# Fitting a nanobody to a putative resolvase

The surface this nanobody covers on a putative resolvase from Pseudomonadota has two main parts: the face of a helix and the edge of a neighbouring strand. The binder's CDR1 and CDR2 loops lie against the helix, while CDR3 reaches from the helix along the strand. All structures and binding outcomes here are computed predictions, not measurements.

Target sequence: MTMELVGYARVSTTDQDLTHQVEVLTAAGCRKIFSEKISGTKKEGRQAFDECLDYMRDGDTLMVTRIDRLSRSLRDLQNLVYDLEQKNIKLRATEQAVLSH

Starting binder: QVQLQESGGGLVQAGGSLRLSCTTSGFTSYLYVISWFRQAPGEEREFVGAIYSLTGGTDYADSVKGRFTISRDNAKNTFYLQMNSLKTEDTAVYYCAKSVIDPSGGIHDIEFYWGQGTQVTVSS

A model of the two together, with the target as the first chain:
Amino acid sequence: MTMELVGYARVSTTDQDLTHQVEVLTAAGCRKIFSEKISGTKKEGRQAFDECLDYMRDGDTLMVTRIDRLSRSLRDLQNLVYDLEQKNIKLRATEQAVLSH
Amino acid sequence: QVQLQESGGGLVQAGGSLRLSCTTSGFTSYLYVISWFRQAPGEEREFVGAIYSLTGGTDYADSVKGRFTISRDNAKNTFYLQMNSLKTEDTAVYYCAKSVIDPSGGIHDIEFYWGQGTQVTVSS
């Protein structure tokens, strides 16, 4: 089946940084991008991220600009990678891909 | 309504150069991305490069880095893909695409407005 590139963008304080992440993910071919602003309020957490994962299907690719947009800790990242593997979802980062050959 | 038209395709010998143009009409004053893609027969459409309205920055696929350059004219109605050191592997239909960015948070359904494509054929 045809696979989809789905973007996820997250910022803490500024709309300009969110705009940049969305631009980069758009350029890479993402047609659906889930974004969150974490304003330091008491809620929301990862609502858009959870919606992103609910939207995605077997064989889709999750695109972020940097891996640290996905998790606050190495432990959380390891758990996430495991979950993505169970769903057969690939993970790519646009900035960190620049370092590969 | 946003409309895009590619031009400048043709037949060129390997090692040669060609410049593609993408002319856009309609609304042009907001945040947007202009991307170039290509598609060879029987293959999926492949990202080539992009220019970002916010910064004027560019990004390129590894397969074309150093050989292709994206630019825009001062009127900002025309975008160019300069292709140098062409290889037979660069043979494809080339498309330009425009995506308008809405900075509001949440879920973004990105619409790509595509041109009809222009054929580039690189002969050995």
């Amino acid at each position: 089946m045809t696979m989809e590139l789905v973007g996820y963008a997250r910022v803490s304080t500024t709309d300009q940084d969110l705009t940049h992440q969305v631009e980069v993910l758009t350029a890479a071919g993402c047609r659906k991008i889930f974004s969150e602003k974490i304003s330091g309020t008491k809620k929301e957490g990862r609502q858009a991220f959870d919606e992103c994962l609910d939207y995605m299907r077997d064989g889709d690719t999750l695109m972020v600009t940097r891996i640290d947009r996905l998790s606050r800790s190495l432990r959380d990242l390891q758990n996430l990678v495991y979950d993505l593997e169970q769903k057969n979802i690939k993970l790519r980062a646009t900035e960190q891909a620049v370092l590969s050959h | 309504q946003v409309q895009l038209q590619e031009s400048g395709g043709g037949l060129v010998q390997a090692g040669g150069s060609l410049r593609l143009s993408c002319t856009t009409s309609g609304f042009t004053s907001y945040l947007y991305v202009i991307s170039w893609f290509r598609q060879a027969p029987g293959e999926e459409r492949e990202f080539v490069g992009a220019i970002y309205s916010l910064t004027g920055g560019t990004d390129y696929a590894d397969s074309v880095k150093g050989r292709f350059t994206i630019s825009r004219d001062n009127a900002k109605n025309t975008f160019y893909l300069q292709m140098n050191s062409l290889k037979t592997e660069d043979t494809a239909v080339y498309y330009c695409a425009k995506s308008v960015i809405d900075p509001s948070g949440g879920i973004h359904d990105i619409e790509f407005y595509w041109g009809q494509g222009t054929q580039v054929t690189v002969s050995s």

Residues are numbered sequentially along each chain, not by an antibody scheme. Every substitution is in the binder, and each round is compared with the running best, initially the starting binder.

## The strand edge and the helix face

Round 1. In CDR3, I107 rests on target K32 and F34, and D109 forms a salt bridge with that lysine. Is binding worse or better with I107→W and D109→Q?

Result: Predicted to be worse. No reliable pose emerges, though the lost charge pair or the bulk of tryptophan could be responsible.

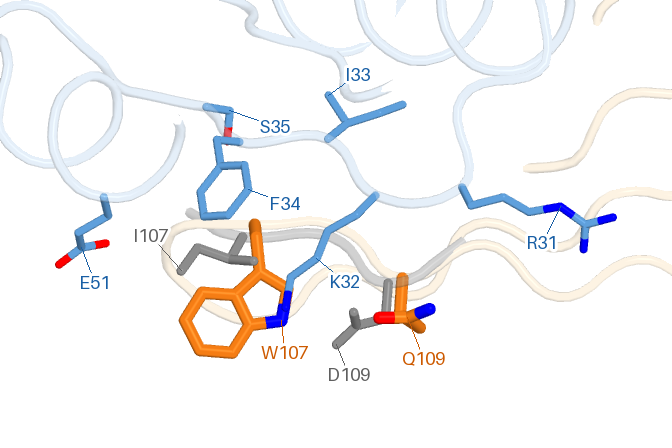
I107→W and D109→Q beside target K32, F34 and S35, with old side chains gray, new ones orange and target residues blue. Each close-up shows one of several predicted models, with close polar atoms joined by dashes; the text follows the consensus of the predictions, so the two can differ.

Round 2. In CDR2, Y52 covers target E23, V24 and A27, while L54 grazes target T19 and E23. Evaluate Y52→W with L54→Y: better binder, worse binder, or equivalent?

Result: A worse binder, as modelled. Its placement is uncertain; two larger side chains may crowd the helix.

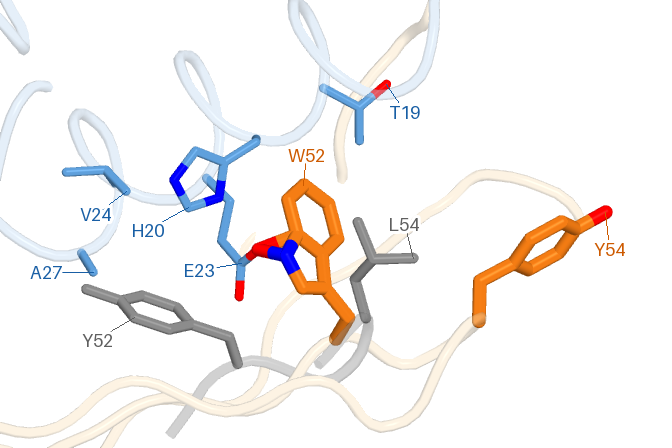
Y52→W and L54→Y near target T19, E23, V24 and A27.

Round 3. Binder S53 and L54 only brush target E23, with L54 also skimming target T19. Would S53→L and L54→G make the binder better?

Result: Probably, yes; predicted binding improves, and this becomes the running best. The backbones of binder G54 and T55 now hydrogen-bond to target E23, and T55 settles against target T19 and H20, although binder V33 and D109 lose some packing. Glycine may let the loop turn closer to the helix, but neither substitution is tested alone.

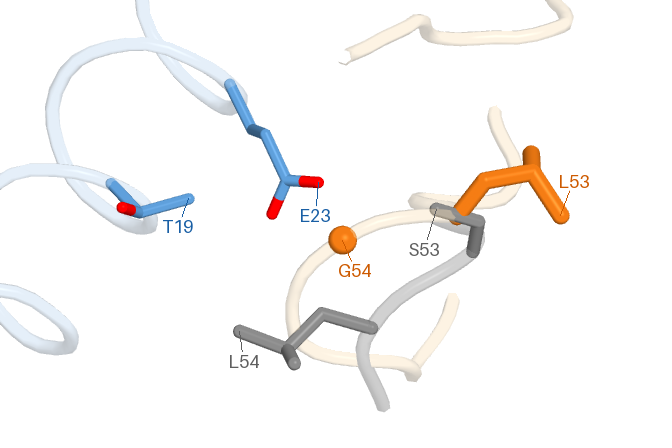
S53→L and L54→G beside target T19 and E23.

## The loops around the helix and strand

Round 4. In CDR3, I101 sits against target V22, E23 and T26, and D109 pairs with target K32. Is binding worse or better with I101→R and D109→G?

Result: Far worse in the prediction, with no dependable pose. Putting a charge at a packing site and removing a salt bridge are both plausible costs.

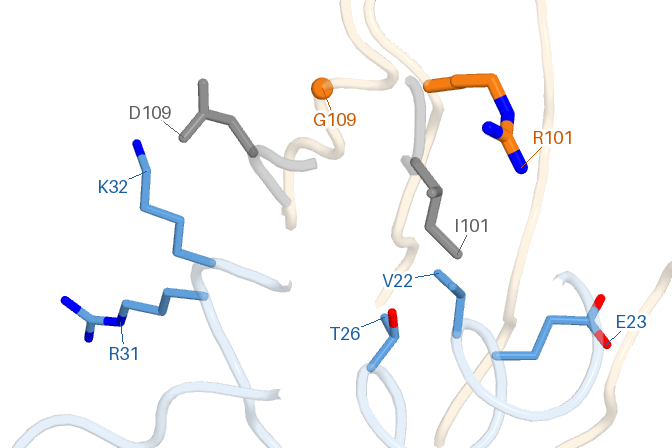
I101→R and D109→G laid onto the earlier pose, near target V22, T26 and K32.

Round 5. V33 in CDR1 contacts target E23 and T26; S99 in CDR3 just reaches that threonine. Evaluate V33→N with S99→T: better, worse, or equivalent?

Result: A much worse binder is predicted, and its position is unresolved. Polar asparagine may be a poor replacement for valine's compact, nonpolar surface.

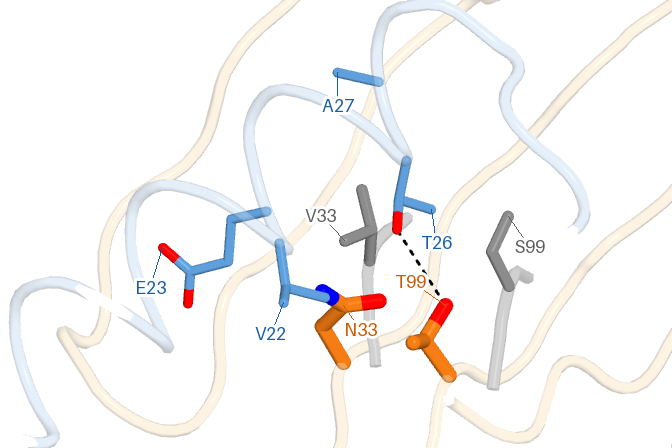
V33→N and S99→T near target V22, E23, T26 and A27.

Round 6. Binder I101 touches target V22, E23 and T26. Binder I110 lies on target R31 and I33, with a backbone hydrogen bond to the arginine. Would I101→F and I110→Q improve the binder?

Result: Probably not; predicted binding is far worse. There is no trustworthy pose to inspect, but a rigid ring and a polar amide may fit poorly where the isoleucines sit.

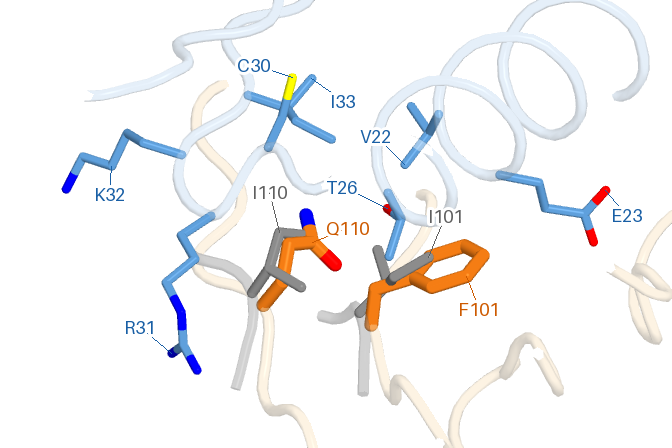
I101→F and I110→Q beside target V22, T26, R31 and I33.

Round 7. Binder T55 lies against target T19, H20 and E23, bonding to the glutamate through both backbone and side chain. G106 in CDR3 pairs its backbone with target S35. Is binding worse or better with T55→V and G106→D?

Result: Computed to be much worse, without a settled pose. Valine lacks threonine's hydrogen-bonding hydroxyl, which may matter, as may the added negative charge.

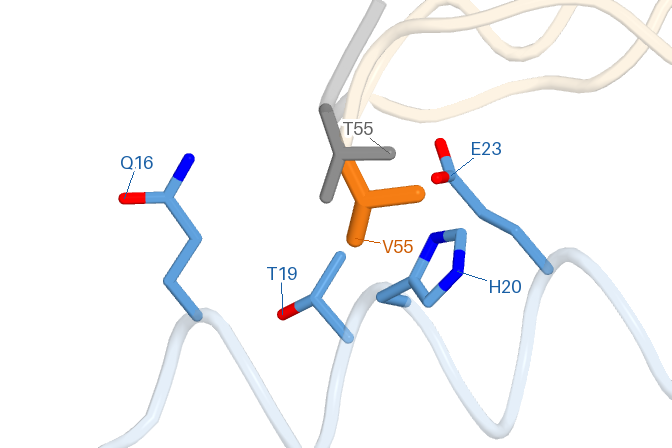
T55→V laid onto the earlier pose, near target T19, H20 and E23.

Round 8. Binder Y52 meets target E23, V24 and A27, while binder I101 meets target V22, E23 and T26. Evaluate Y52→W with I101→H: better, worse, or equivalent?

Result: A far worse binder, by prediction. The new contacts are uncertain; a larger ring and a more polar side chain may disturb both patches of helix packing.

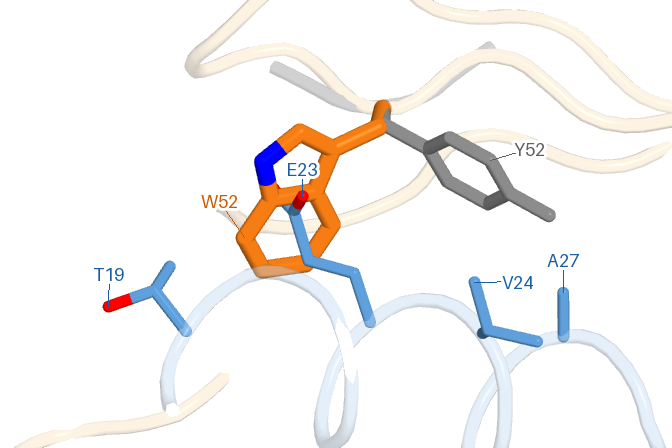
Y52→W laid onto the earlier pose, near target E23, V24 and A27.

Round 9. Binder G54 and G106 make backbone hydrogen bonds to target E23 and S35, respectively. Would G54→E and G106→V make the binder better?

Result: Probably not; it looks far worse in the model, which cannot place it reliably. The new glutamate might repel target E23 or restrict the turn, and valine's share is unknown.

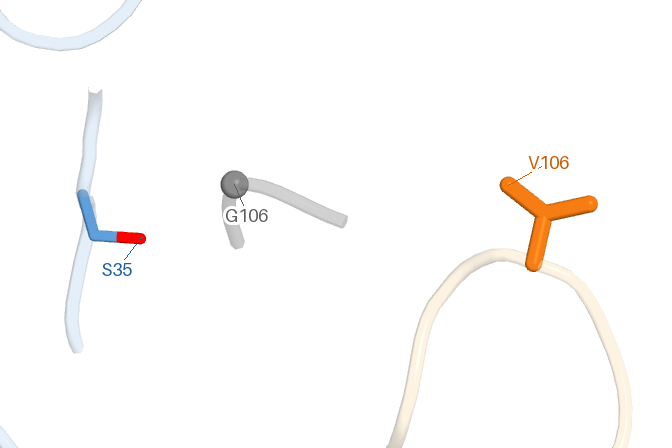
G106→V laid onto the earlier pose, beside target S35.

## CDR3 along the strand, and the CDR2 turn

Round 10. Binder H108 packs and pairs backbones with target I33, and hydrogen-bonds to target S35. Binder F112 leans on target G29 and R31. Is binding worse or better with H108→Y and F112→D?

Result: Predicted to be far better, so both enter the running best. Y108 keeps the backbone bond and spreads over target V22, I33 and S35, while D112 forms a salt bridge with target R31. The backbone of binder L53 also gains a bond to target E23. Broader aromatic packing and complementary charge could both contribute.

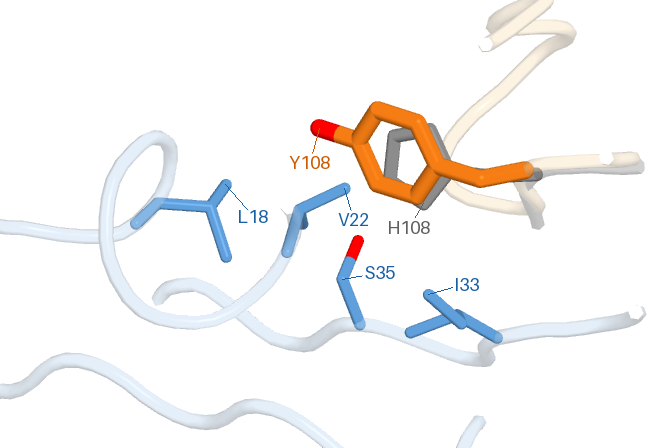
H108→Y among target L18, V22, I33 and S35.

Round 11. Binder L53 bonds to target E23, and binder G106 to target S35, both through their backbones. Evaluate L53→S with G106→I: better, worse, or equivalent?

Result: A better binder, as computed, and the new running best. The backbone bonds remain, and I106 reaches target A48 on another helix. That added nonpolar contact may help, though the return to serine could also count.

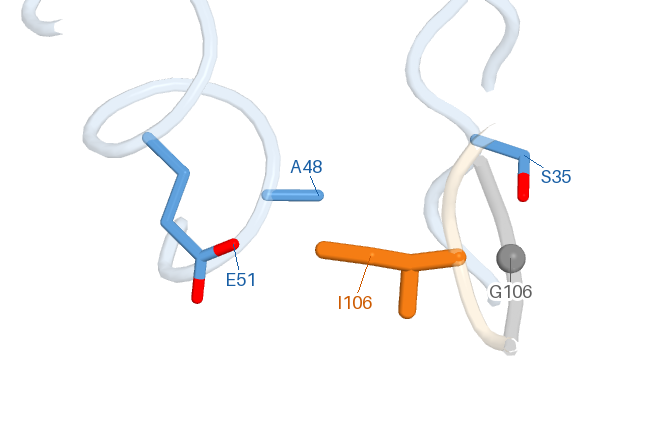
G106→I near target S35, A48 and E51.

## Side chains on the helix and its flanks

Round 12. L31 in CDR1 touches target T19, and binder Y52 covers target E23, V24 and A27. Would L31→N and Y52→F improve the binder?

Result: Probably not; predicted binding is about unchanged, and neither is kept. N31 only skims target T19 and E23, while F52 retains tyrosine's contacts, suggesting that the ring matters more than its hydroxyl.

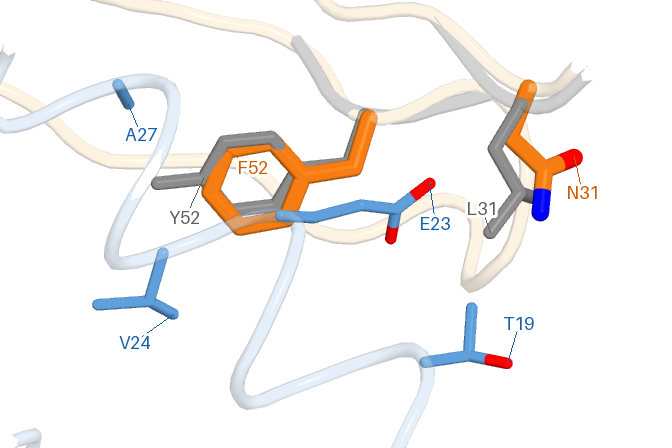
L31→N and Y52→F beside target T19, E23, V24 and A27.

Round 13. Binder Y52 rests on target E23, V24 and A27; binder I110 fits among target T26, R31 and I33. Is binding worse or better with Y52→L and I110→L?

Result: Much worse, as predicted, with no convincing pose. Both replacements are hydrophobic, so shape probably matters at one or both sites.

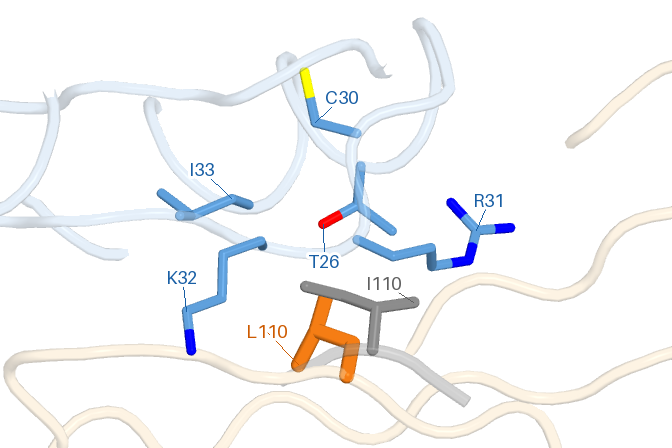
I110→L near target T26, R31 and I33.

Round 14. Binder V33 contacts target E23 and T26, and binder Y52 spans target E23, V24 and A27. Evaluate V33→F with Y52→R: better, worse, or equivalent?

Result: A far worse binder in the model. F33 adds target A27, but R52 touches only target E23, and binder S53, T55 and I101 all lose helix contacts. Arginine seems unable to replace the ring's packing, and phenylalanine may displace neighbouring loops.

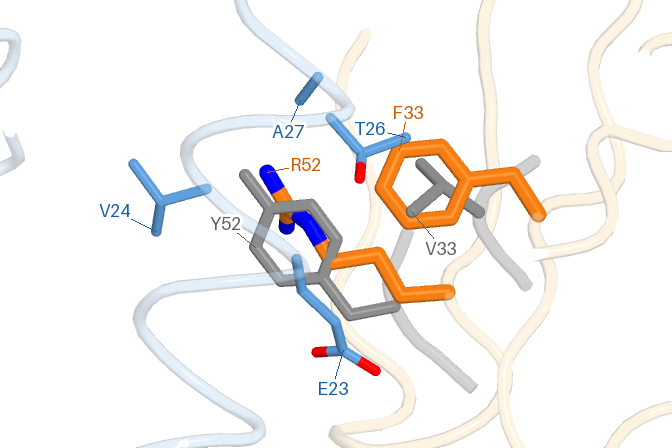
V33→F and Y52→R against target E23, V24, T26 and A27.

Round 15. Y32 in CDR1 grazes target E23, while binder I101 presses on target V22, E23 and T26. Would Y32→R and I101→T make the binder better?

Result: Probably not; computed binding is far worse. R32 merely brushes the helix, T101 holds no steady contact, and binder L31, I106 and Y108 lose packing. Threonine may be too small and polar to fill isoleucine's place.

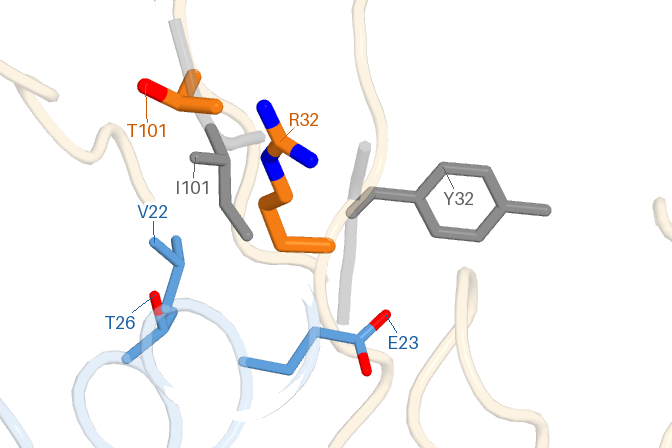
Y32→R and I101→T near target V22, E23 and T26.

Round 16. Binder Y52 lies over target E23, V24 and A27, and binder I110 over target T26, R31 and I33. Is binding worse or better with Y52→L and I110→T?

Result: Worse, by prediction. L52 retains only target E23; T110 keeps its backbone bond but loses target I33. Binder T55 loses its hold on target H20 and E23. New helix contacts from binder L31, V33 and S53 apparently cannot compensate for these losses.

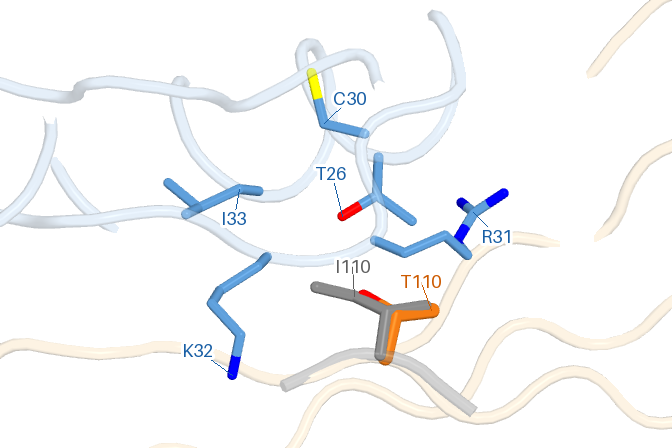
I110→T beside target T26, R31 and I33.

Round 17. Binder I101 contacts target V22, E23 and T26, and binder D112 makes a salt bridge with target R31. Evaluate I101→R with D112→I: better, worse, or equivalent?

Result: A much worse binder is predicted. R101 keeps only target V22, and I112 touches target G29 and R31 without a charge pair. Binder V33 and the binder's framework residues S35 and F47 gain contacts to target A27, while contacts to target T19 and E23 are lost. The missing salt bridge and shifted helix packing are likely costs.

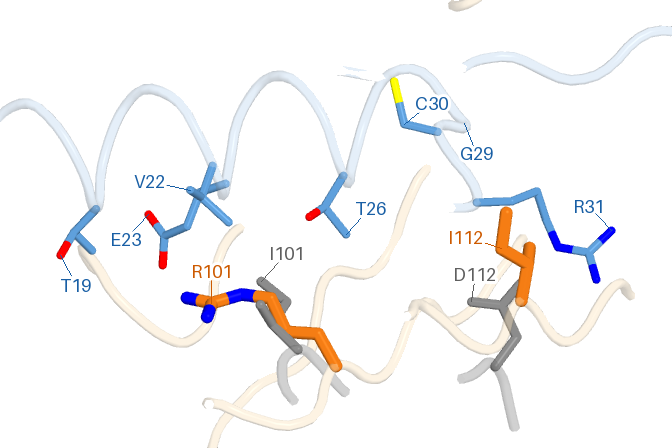
I101→R and D112→I near target V22, T26, G29 and R31.

Round 18. Binder Y52 covers target E23, V24 and A27. Binder T55 rests on target T19 and H20 and hydrogen-bonds to target E23. Would Y52→F and T55→S improve the binder?

Result: Probably not; modelled binding is about the same, so the running best stands. F52 keeps the ring's contacts and adds target H20. S55 loses target T19 but bonds to target H20 and E23. Preserving a ring and a hydroxyl appears sufficient here.

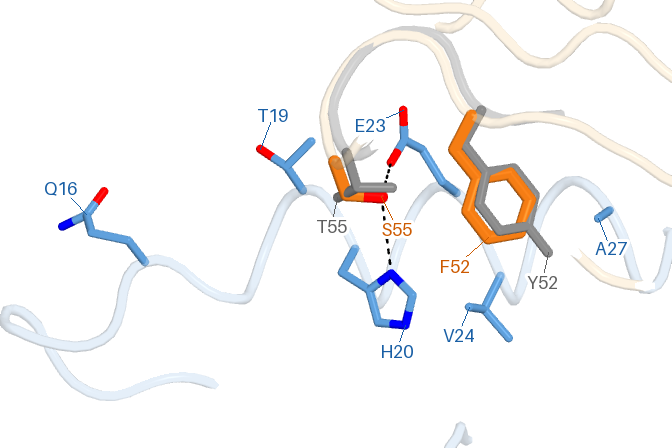
Y52→F and T55→S beside target T19, H20, E23 and V24.

Round 19. Binder T55 engages target T19, H20 and E23, while binder I106 bonds to target S35 and touches target A48. Is binding worse or better with T55→G and I106→G?

Result: Predicted to be worse. G55 has no lasting target contact, and G106 keeps its backbone bonds but loses target A48. Binder L31 gains a contact with target E23, which seems too little to offset the missing side chains.

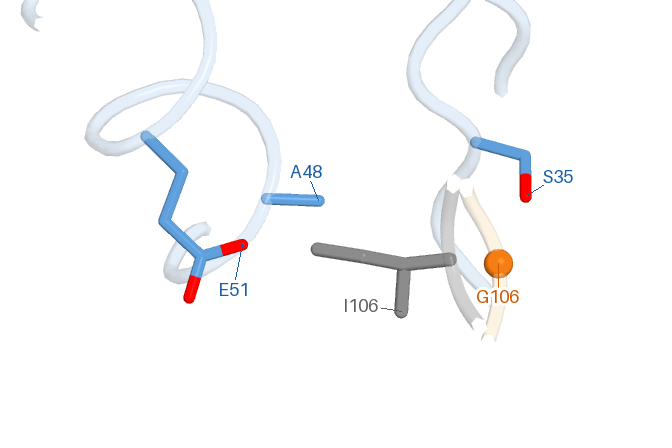
I106→G near target S35, A48 and E51.

## The whole interface

The overall best is the design from round 11, carrying L54→G, G106→I, H108→Y and F112→D relative to the start. It is predicted to bind far better than the starting binder, and its interface is modelled with confidence.

Final binder: QVQLQESGGGLVQAGGSLRLSCTTSGFTSYLYVISWFRQAPGEEREFVGAIYSGTGGTDYADSVKGRFTISRDNAKNTFYLQMNSLKTEDTAVYYCAKSVIDPSGIIYDIEDYWGQGTQVTVSS

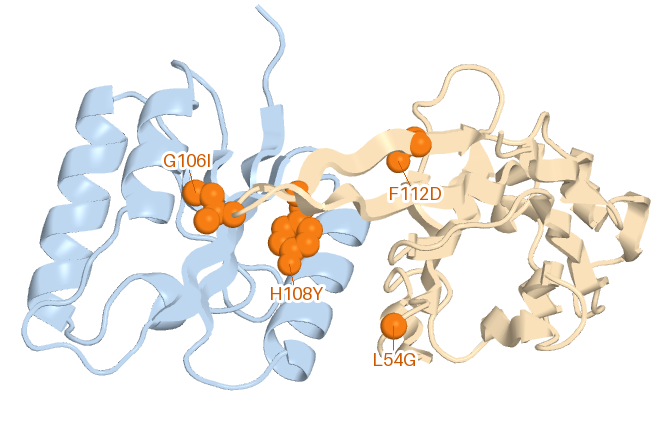
The final complex, with the target pale blue, the binder pale orange and side chains that differ from the start as orange spheres.

## What this target wants from a binder

Because substitutions come in pairs, preferences at single positions are inferences.

On the helix, the predictions favor a CDR2 turn whose backbone hydrogen-bonds to target E23, with glycine at binder position 54 and threonine or serine at 55. They favor tyrosine or phenylalanine at binder position 52, over target V24 and A27, and the branched, nonpolar binder residues V33 and I101 against target E23 and T26. Binder position 31 appears more tolerant.

Along the strand and its adjoining loop, they favor backbone pairing from binder positions 106, 108 and 110, supported by packing from I106, I107, Y108 and I110. Acidic side chains at binder positions 109 and 112 complement target K32 and R31.

The predictions argue against variants that remove those salt bridges, replace binder V33, I101 or I110, strip the hydroxyl from binder position 55, or put tryptophan, leucine or arginine at binder position 52.